# Substitutions in a nanobody against a DUF6794 protein

Our target is a DUF6794 domain-containing protein from Chlorobiaceae: MPDPSLWPKTIDDAVERVIASMSEKEKSELGNSSEKELINFHFGLGWVIRNEFGLYQGNDALLKACARSRFNTFESLIFMNDPDEASGFIIEEVWKRLKRDAQTMSQRLIS

Our starting nanobody is: QVQLQESGGGLVQPGGSLRLSCAASGSISSLATVGWYRQAPGKQREPVAISNRFGKTGKAEPVKGRFTISRDNAQNKVYLQMNSLKPEDTAVYYCWLRNVITGVESWGQGTQVTVSS

Structure prediction before any mutation:
């Protein structure tokens, strides 16, 4: 598995690394998904994120960053160290980036 | 905006059981953390139990071992099974939902639970 010193420690770094690893087909599939379809990536891309970014092996910096971005105090008590919630959040952030990039590309082709 | 409606509150003796239900006007399956909060007279509203979109749950310390949250995503319902009830559980119980993407919260109007001899 990847060296723990190399795990992404911030949301931005994690998002950039996920996007860099995706094929154009994978980007299209995720970028064209609706909000409620994002759960469908839990066992594919989500599994890769959880295992490659050390979310099961104590990447506390990334886990805490994800939790601080999304959770109230009680949710944090319960879910702060939950790899499923962190990978779900990272997928959402990748999705937002891909939707924004797709909208920019469409505007350039039309204009 | 999801609307929430609680039911199942009432008067129960100490040691008894009660099951609260919450109906949601929209889907709770992939976008929602759901839960229950309660507020006793003169106290701040406090969390009781939550369930995330992955089916994992958490409970406040005073209710561990006694209360169980569950959700029926197909029918958009959330439940709170309350066992071994104590007078200190007396409160108005509120169903709660937070959209995990937008952060928007929804609250029910509450249902009264009274635990008394």
């Amino acid at each position: 598995m990847p060296d723990p010193s190399l795990w992404p420690k911030t949301i931005d770094d994690a998002v950039e690394r996920v996007i860099a690893s995706m094929s154009e087909k994978e980007k299209s599939e995720l970028g064209n998904s609706s909000e409620k379809e994002l759960i469908n990536f839990h066992f594919g891309l989500g599994w890769v994120i959880r295992n490659e970014f050390g979310l099961y092996q104590g990447n506390d910096a990334l886990l805490k960053a994800c939790a601080r971005s999304r959770f109230n105090t009680f949710e944090s008590l319960i879910f702060m160290n939950d790899p499923d919630e962190a990978s779900g959040f990272i997928i959402e952030e990748v999705w937002k980036r891909l939707k924004r990039d797709a909208q920019t590309m469409s505007q350039r082709l039309i204009s | 905006q999801v609307q929430l409606q609680e039911s199942g509150g009432g008067l129960v003796q100490p040691g008894g059981s009660l099951r609260l239900s919450c109906a949601a006007s929209g889907s709770i399956s992939s976008l929602a953390t759901v839960g229950w909060y309660r507020q006793a007279p003169g106290k701040q509203r406090e969390p009781v139990a939550i369930s995330n979109r992955f089916g994992k749950t958490g409970k406040a310390e005073p209710v561990k071992g006694r209360f169980t949250i569950s959700r029926d995503n197909a029918q958009n319902k959330v439940y709170l099974q309350m066992n071994s009830l104590k007078p200190e559980d007396t409160a108005v119980y509120y169903c709660w939902l937070r959209n995990v993407i937008t952060g928007v919260e929804s609250w029910g109007q509450g249902t009264q639970v009274t635990v008394s001899s």

The site is mostly helical. It combines hydrophobic target residues (I39, F74, I78, F79) with acidic ones (E35, E75, D82, D84, E85, E92) and the basic R70. The nanobody meets it with all three CDR loops and some framework. Numbering runs sequentially along each chain, with no antibody scheme.

Every structure and outcome here comes from a prediction model, and nobody has measured binding. Each design is built on the current lead and compared with it.

## S30N/L31F/N52R

We begin with S30N/L31F/N52R, and the predicted effect is positive. In CDR2, R52 turns a hydrogen bond with target E85 into a salt bridge and adds packing on target F71, though it sits near the like-charged target R70. In CDR1, F31 trades target K36 for L38 and E92, while N30 loses serine's hydrogen bond to the K36 backbone. We cannot divide the credit, but all three substitutions go forward as the current lead.

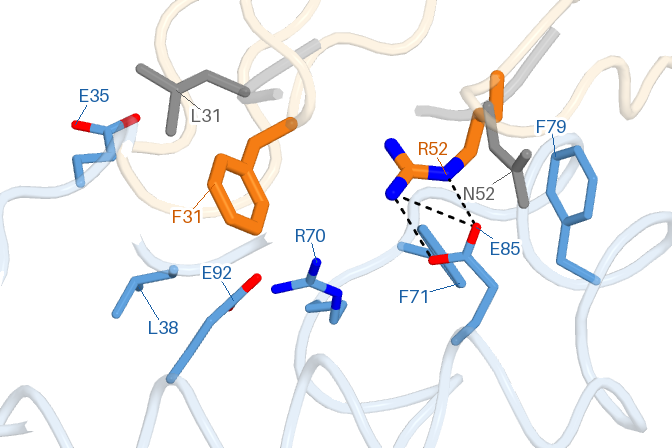
N52R and L31F near target E35, L38, F71, E85 and E92, with old side chains gray, new ones orange and target residues blue. These views use one predicted model apiece and draw its polar contacts as dashes; the description keeps to bonds found in a majority of the models.

## F31L/F54Y

For F31L/F54Y, the predicted effect is strongly negative. The lead's F31 rests against target E35, L38 and E92, and its F54 against target I39 and H42. With a smaller side chain at 31 and an added hydroxyl at 54, the model cannot place the nanobody confidently, so we have no new contacts to explain the drop.

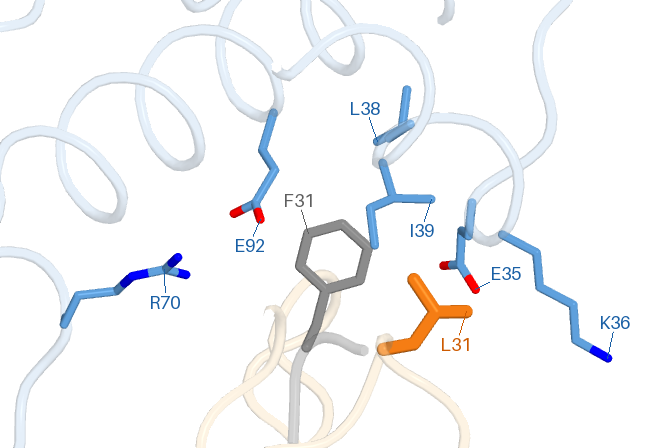
F31L with target E35, L38 and E92.

## F31G/A32S

F31G/A32S has a positive predicted effect. Glycine gives up the ring's packing on target E35, L38 and E92, and residue 32 makes no steady contact before or after. So contacts don't explain the gain; perhaps CDR1 adopts a more suitable shape. This becomes the current lead, keeping N30 and R52.

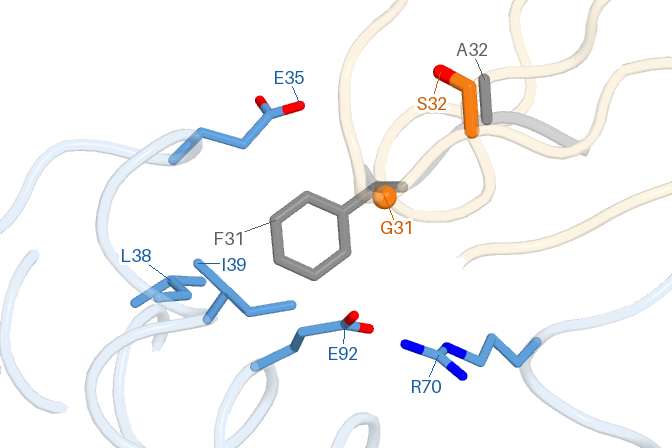
F31G and A32S near target E35, L38 and E92.

## I50M/R98L/I101A

With I50M/R98L/I101A, we get a large negative predicted effect, and no dependable pose. The lead's I50 sits against target F74, E75, I78 and F79. In CDR3, R98 pairs with target E75 and hydrogen-bonds to the R70 backbone, while I101 lies against target E35 and E92. Methionine is floppier, leucine is uncharged and alanine is short, so any of them could contribute.

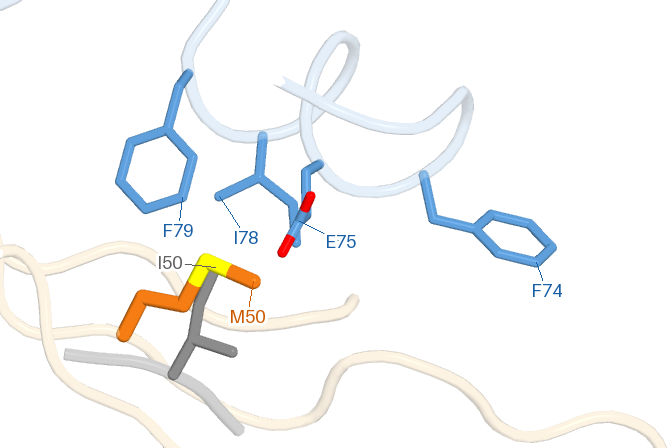
I50M with target F74, E75, I78 and F79.

## R52I/V100I

Next is R52I/V100I, whose predicted effect is sharply negative. The binding arrangement becomes uncertain. Isoleucine at 52 cannot offer target E85 a salt bridge or a hydrogen bond, which is a plausible cause. But the extra carbon at 100, where valine touches target R70 and F71, may matter too.

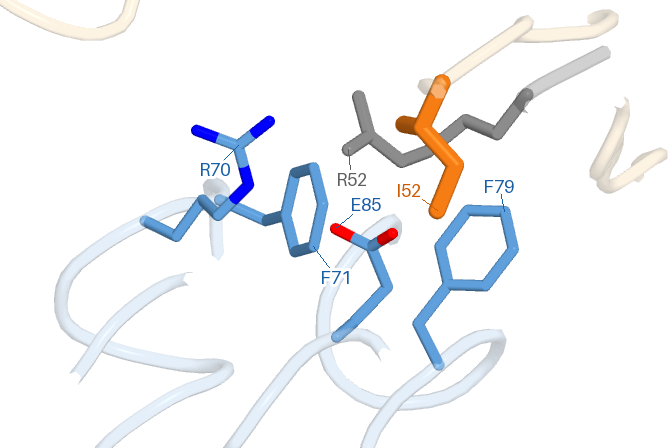
R52I with target R70, F71, F79 and E85.

## T33I/R98P

The predicted effect of T33I/R98P is also strongly negative, and the nanobody finds no convincing placement. In the lead, T33 hydrogen-bonds to target E75 and R98 balances that glutamate's charge. Neither replacement can do these jobs, and proline also constrains the CDR3 backbone.

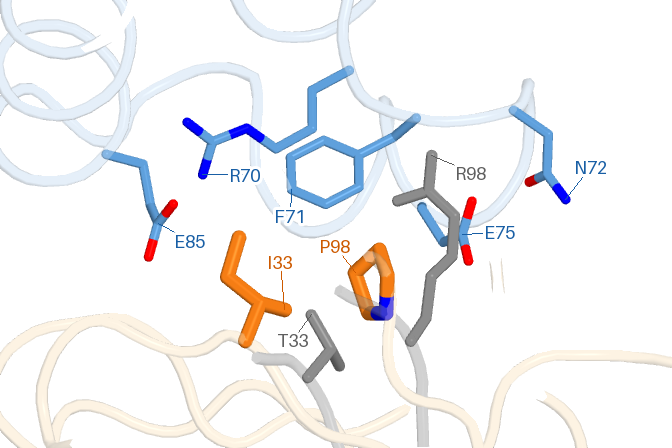
T33I and R98P near target R70 and E75.

## F54Y/I101L

F54Y/I101L gives a negative predicted effect. Y54 keeps its packing on target I39 and H42, reaches D84 and hydrogen-bonds to H42. L101 keeps target E35 but loses E92. Meanwhile, the nanobody's R53 leaves target I39 for salt bridges with E85 and E92. Notice that extra polar contacts need not make a better design; the lost packing may outweigh them.

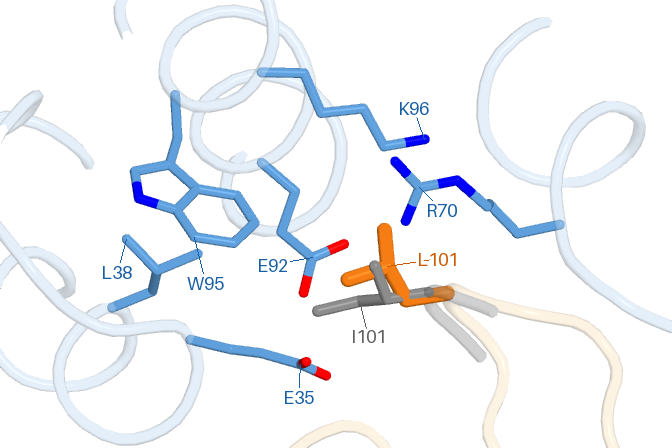
I101L with target E35, L38 and E92.

## F54D/W96F

For F54D/W96F, the predicted effect is heavily negative, with no reliable pose. Aspartate removes the ring that covers target I39 and H42, and would bring negative charge near target D84 and E85, probably a poor match. Phenylalanine at 96 also offers less surface where tryptophan rests against target E75.

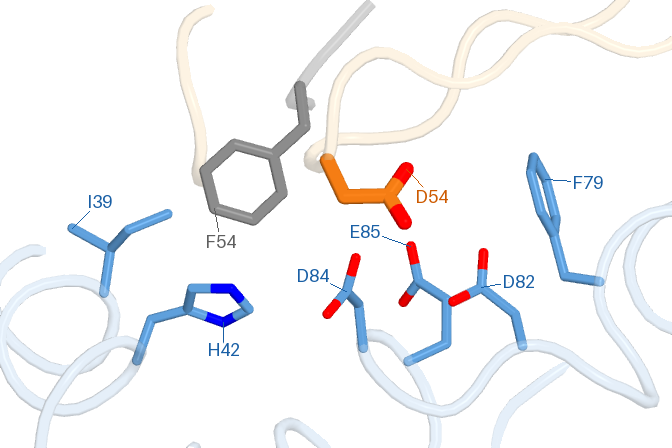
F54D, laid onto the earlier design's pose, with target I39, H42, D84 and E85.

## K59N/V100Y

When we make K59N/V100Y, the predicted effect is negative by a wide margin. Residue 59 only grazes target F74 and I78 either way. Y100 keeps target R70 but exchanges F71 for E92. The nanobody's R53 gains a salt bridge to target E85, but N30 loses target I39 and N99 loses its hydrogen bond to target E35. The bulky ring may be displacing its neighbors.

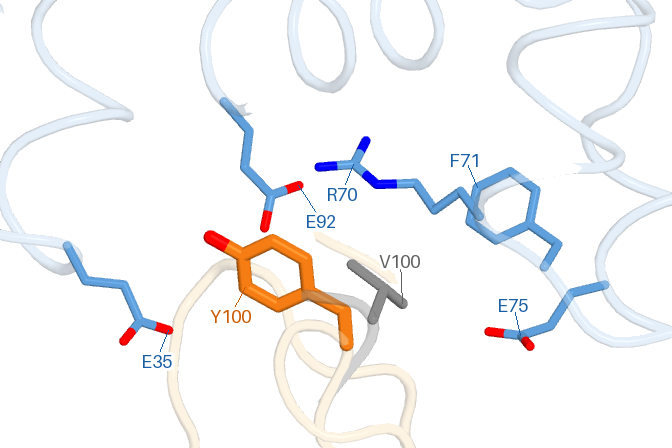
V100Y with target R70, F71 and E92.

## R98Y/I101L

R98Y/I101L produces a strongly negative predicted effect. The model settles on no clear complex. Since I101L kept a pose when paired with F54Y, suspicion falls on tyrosine at 98, which cannot replace arginine's salt bridge to target E75.

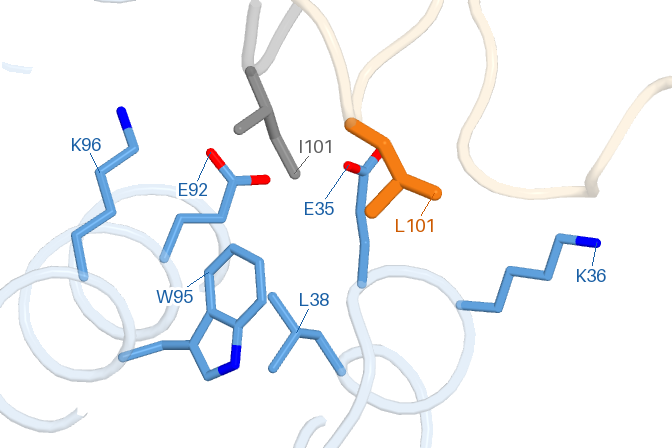
I101L, laid onto the earlier design's pose, with target E35 and E92.

## R52N/F54Y

The predicted effect of R52N/F54Y is negative. N52 hydrogen-bonds to target D82 and E85, but loses the salt bridge and the packing on target F71. Y54 adds contact with target D84 and E85, including a hydrogen bond to the D84 backbone. Elsewhere, the nanobody's R53 again leaves target I39, and R98 lets go of the target R70 backbone. Arginine may suit 52 better, but F54Y confounds that comparison.

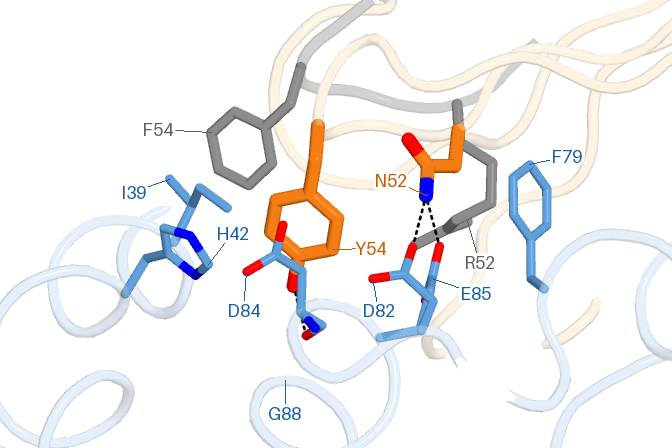
R52N and F54Y near target H42, F79, D82, D84 and E85.

## T33S/T57I

T33S/T57I looks modest, yet its predicted effect is strongly negative, leaving the pose unresolved. Serine keeps the hydroxyl but lacks threonine's methyl group, which may help it sit against target E75. The lead's T57 only brushes target I78, so contacts say little about that substitution.

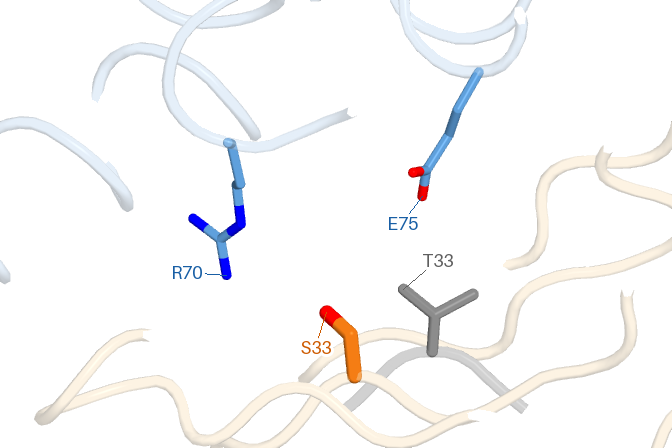
T33S with target R70 and E75.

## K56H/R98E

With K56H/R98E, the predicted effect is steeply negative, and no placement is trustworthy. The lead's K56 lies along target F79 and forms salt bridges with D82 and D84; histidine is shorter and mostly neutral. Glutamate at 98 would face target E75 with the same charge. Both substitutions probably undo charge pairing.

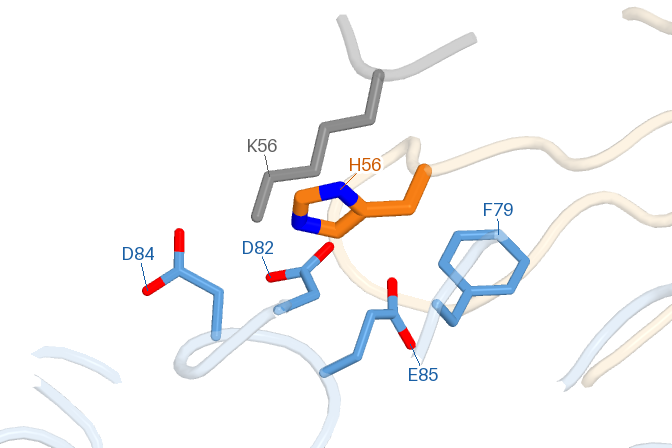
K56H with target F79, D82 and D84.

## S29T/N30F/G58I

We see a large negative predicted effect for S29T/N30F/G58I, again without a credible pose. In the lead, S29 has no steady contact, N30 touches target I39, and G58 skims target F74 and I78. Larger side chains may crowd the interface or distort the loops, but the contacts cannot tell us which.

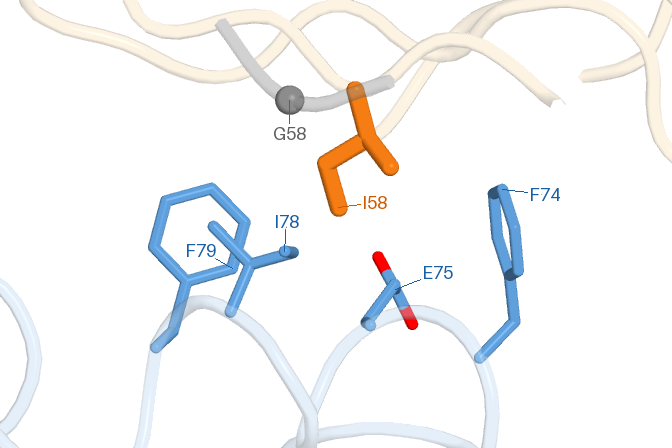
G58I with target F74, I78 and F79.

## F54W/K56Y/V100I

F54W/K56Y/V100I has a strongly negative predicted effect, and its docking is uncertain. Tyrosine at 56 removes the charge that pairs with target D82 and D84. The other substitutions add bulk where F54 already meets target I39 and H42, and where V100 meets target R70 and F71.

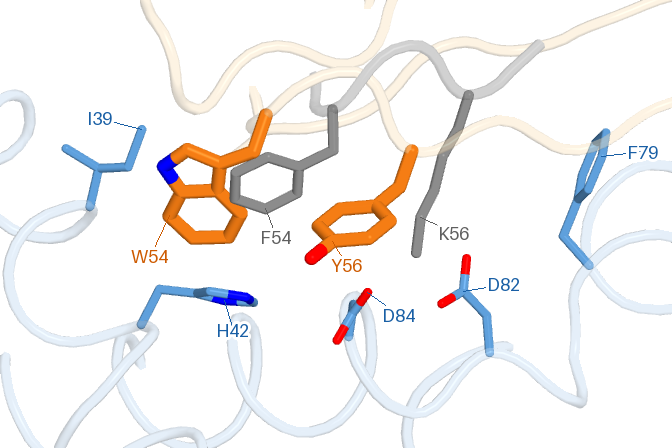
K56Y and F54W near target I39, H42, D82 and D84.

## S29L/T57S/W96Y

For S29L/T57S/W96Y, the predicted effect is strongly negative, with no well-defined pose. Of these positions, only the lead's W96 makes substantial contact, against target E75. Both designs with a smaller ring there lose their pose, which hints at a need for tryptophan, though each carries other substitutions.

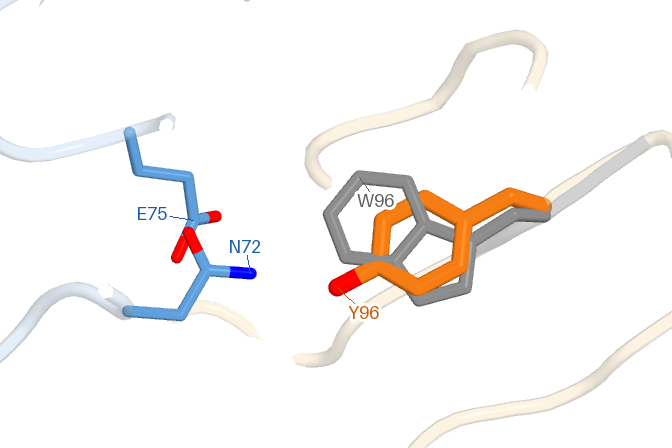
W96Y, laid onto the earlier design's pose, with target N72 and E75.

## What this target wants

The best design carries S30N/L31G/A32S/N52R. It has a confident predicted interface and is predicted to be far better than the start.

Its sequence is: QVQLQESGGGLVQPGGSLRLSCAASGSISNGSTVGWYRQAPGKQREPVAISRRFGKTGKAEPVKGRFTISRDNAQNKVYLQMNSLKPEDTAVYYCWLRNVITGVESWGQGTQVTVSS

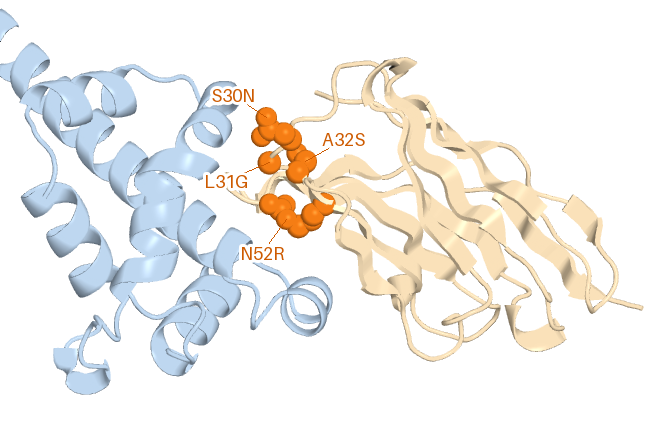
The whole final complex, with the target pale blue, the nanobody pale orange and side chains that differ from the start as orange spheres.

No substitution was tested alone, so these lessons are inferences. The predictions favor long, positive side chains facing the target's acids: R52 at E85, K56 at D82 and D84, and R98 at E75. Around target E75, they also favor the nanobody's T33, with its hydroxyl and methyl, and the broad ring of W96.

For packing, they favor I50 on the target's F74, I78 and F79 patch, with framework P47 and A60 beside target F74. They keep F54 on target I39 and H42, the compact V100 on target R70 and F71, and I101 on target E35 and E92, while N99 hydrogen-bonds to target E35. In CDR1, the small G31 and S32 pair is preferred despite making no steady contact.

What the predictions suggest avoiding is removing those positive charges, placing acids opposite the target's acids, and adding bulk at 54 or 100. An extra hydrogen bond or salt bridge is no guarantee of improvement when existing packing is lost along with it.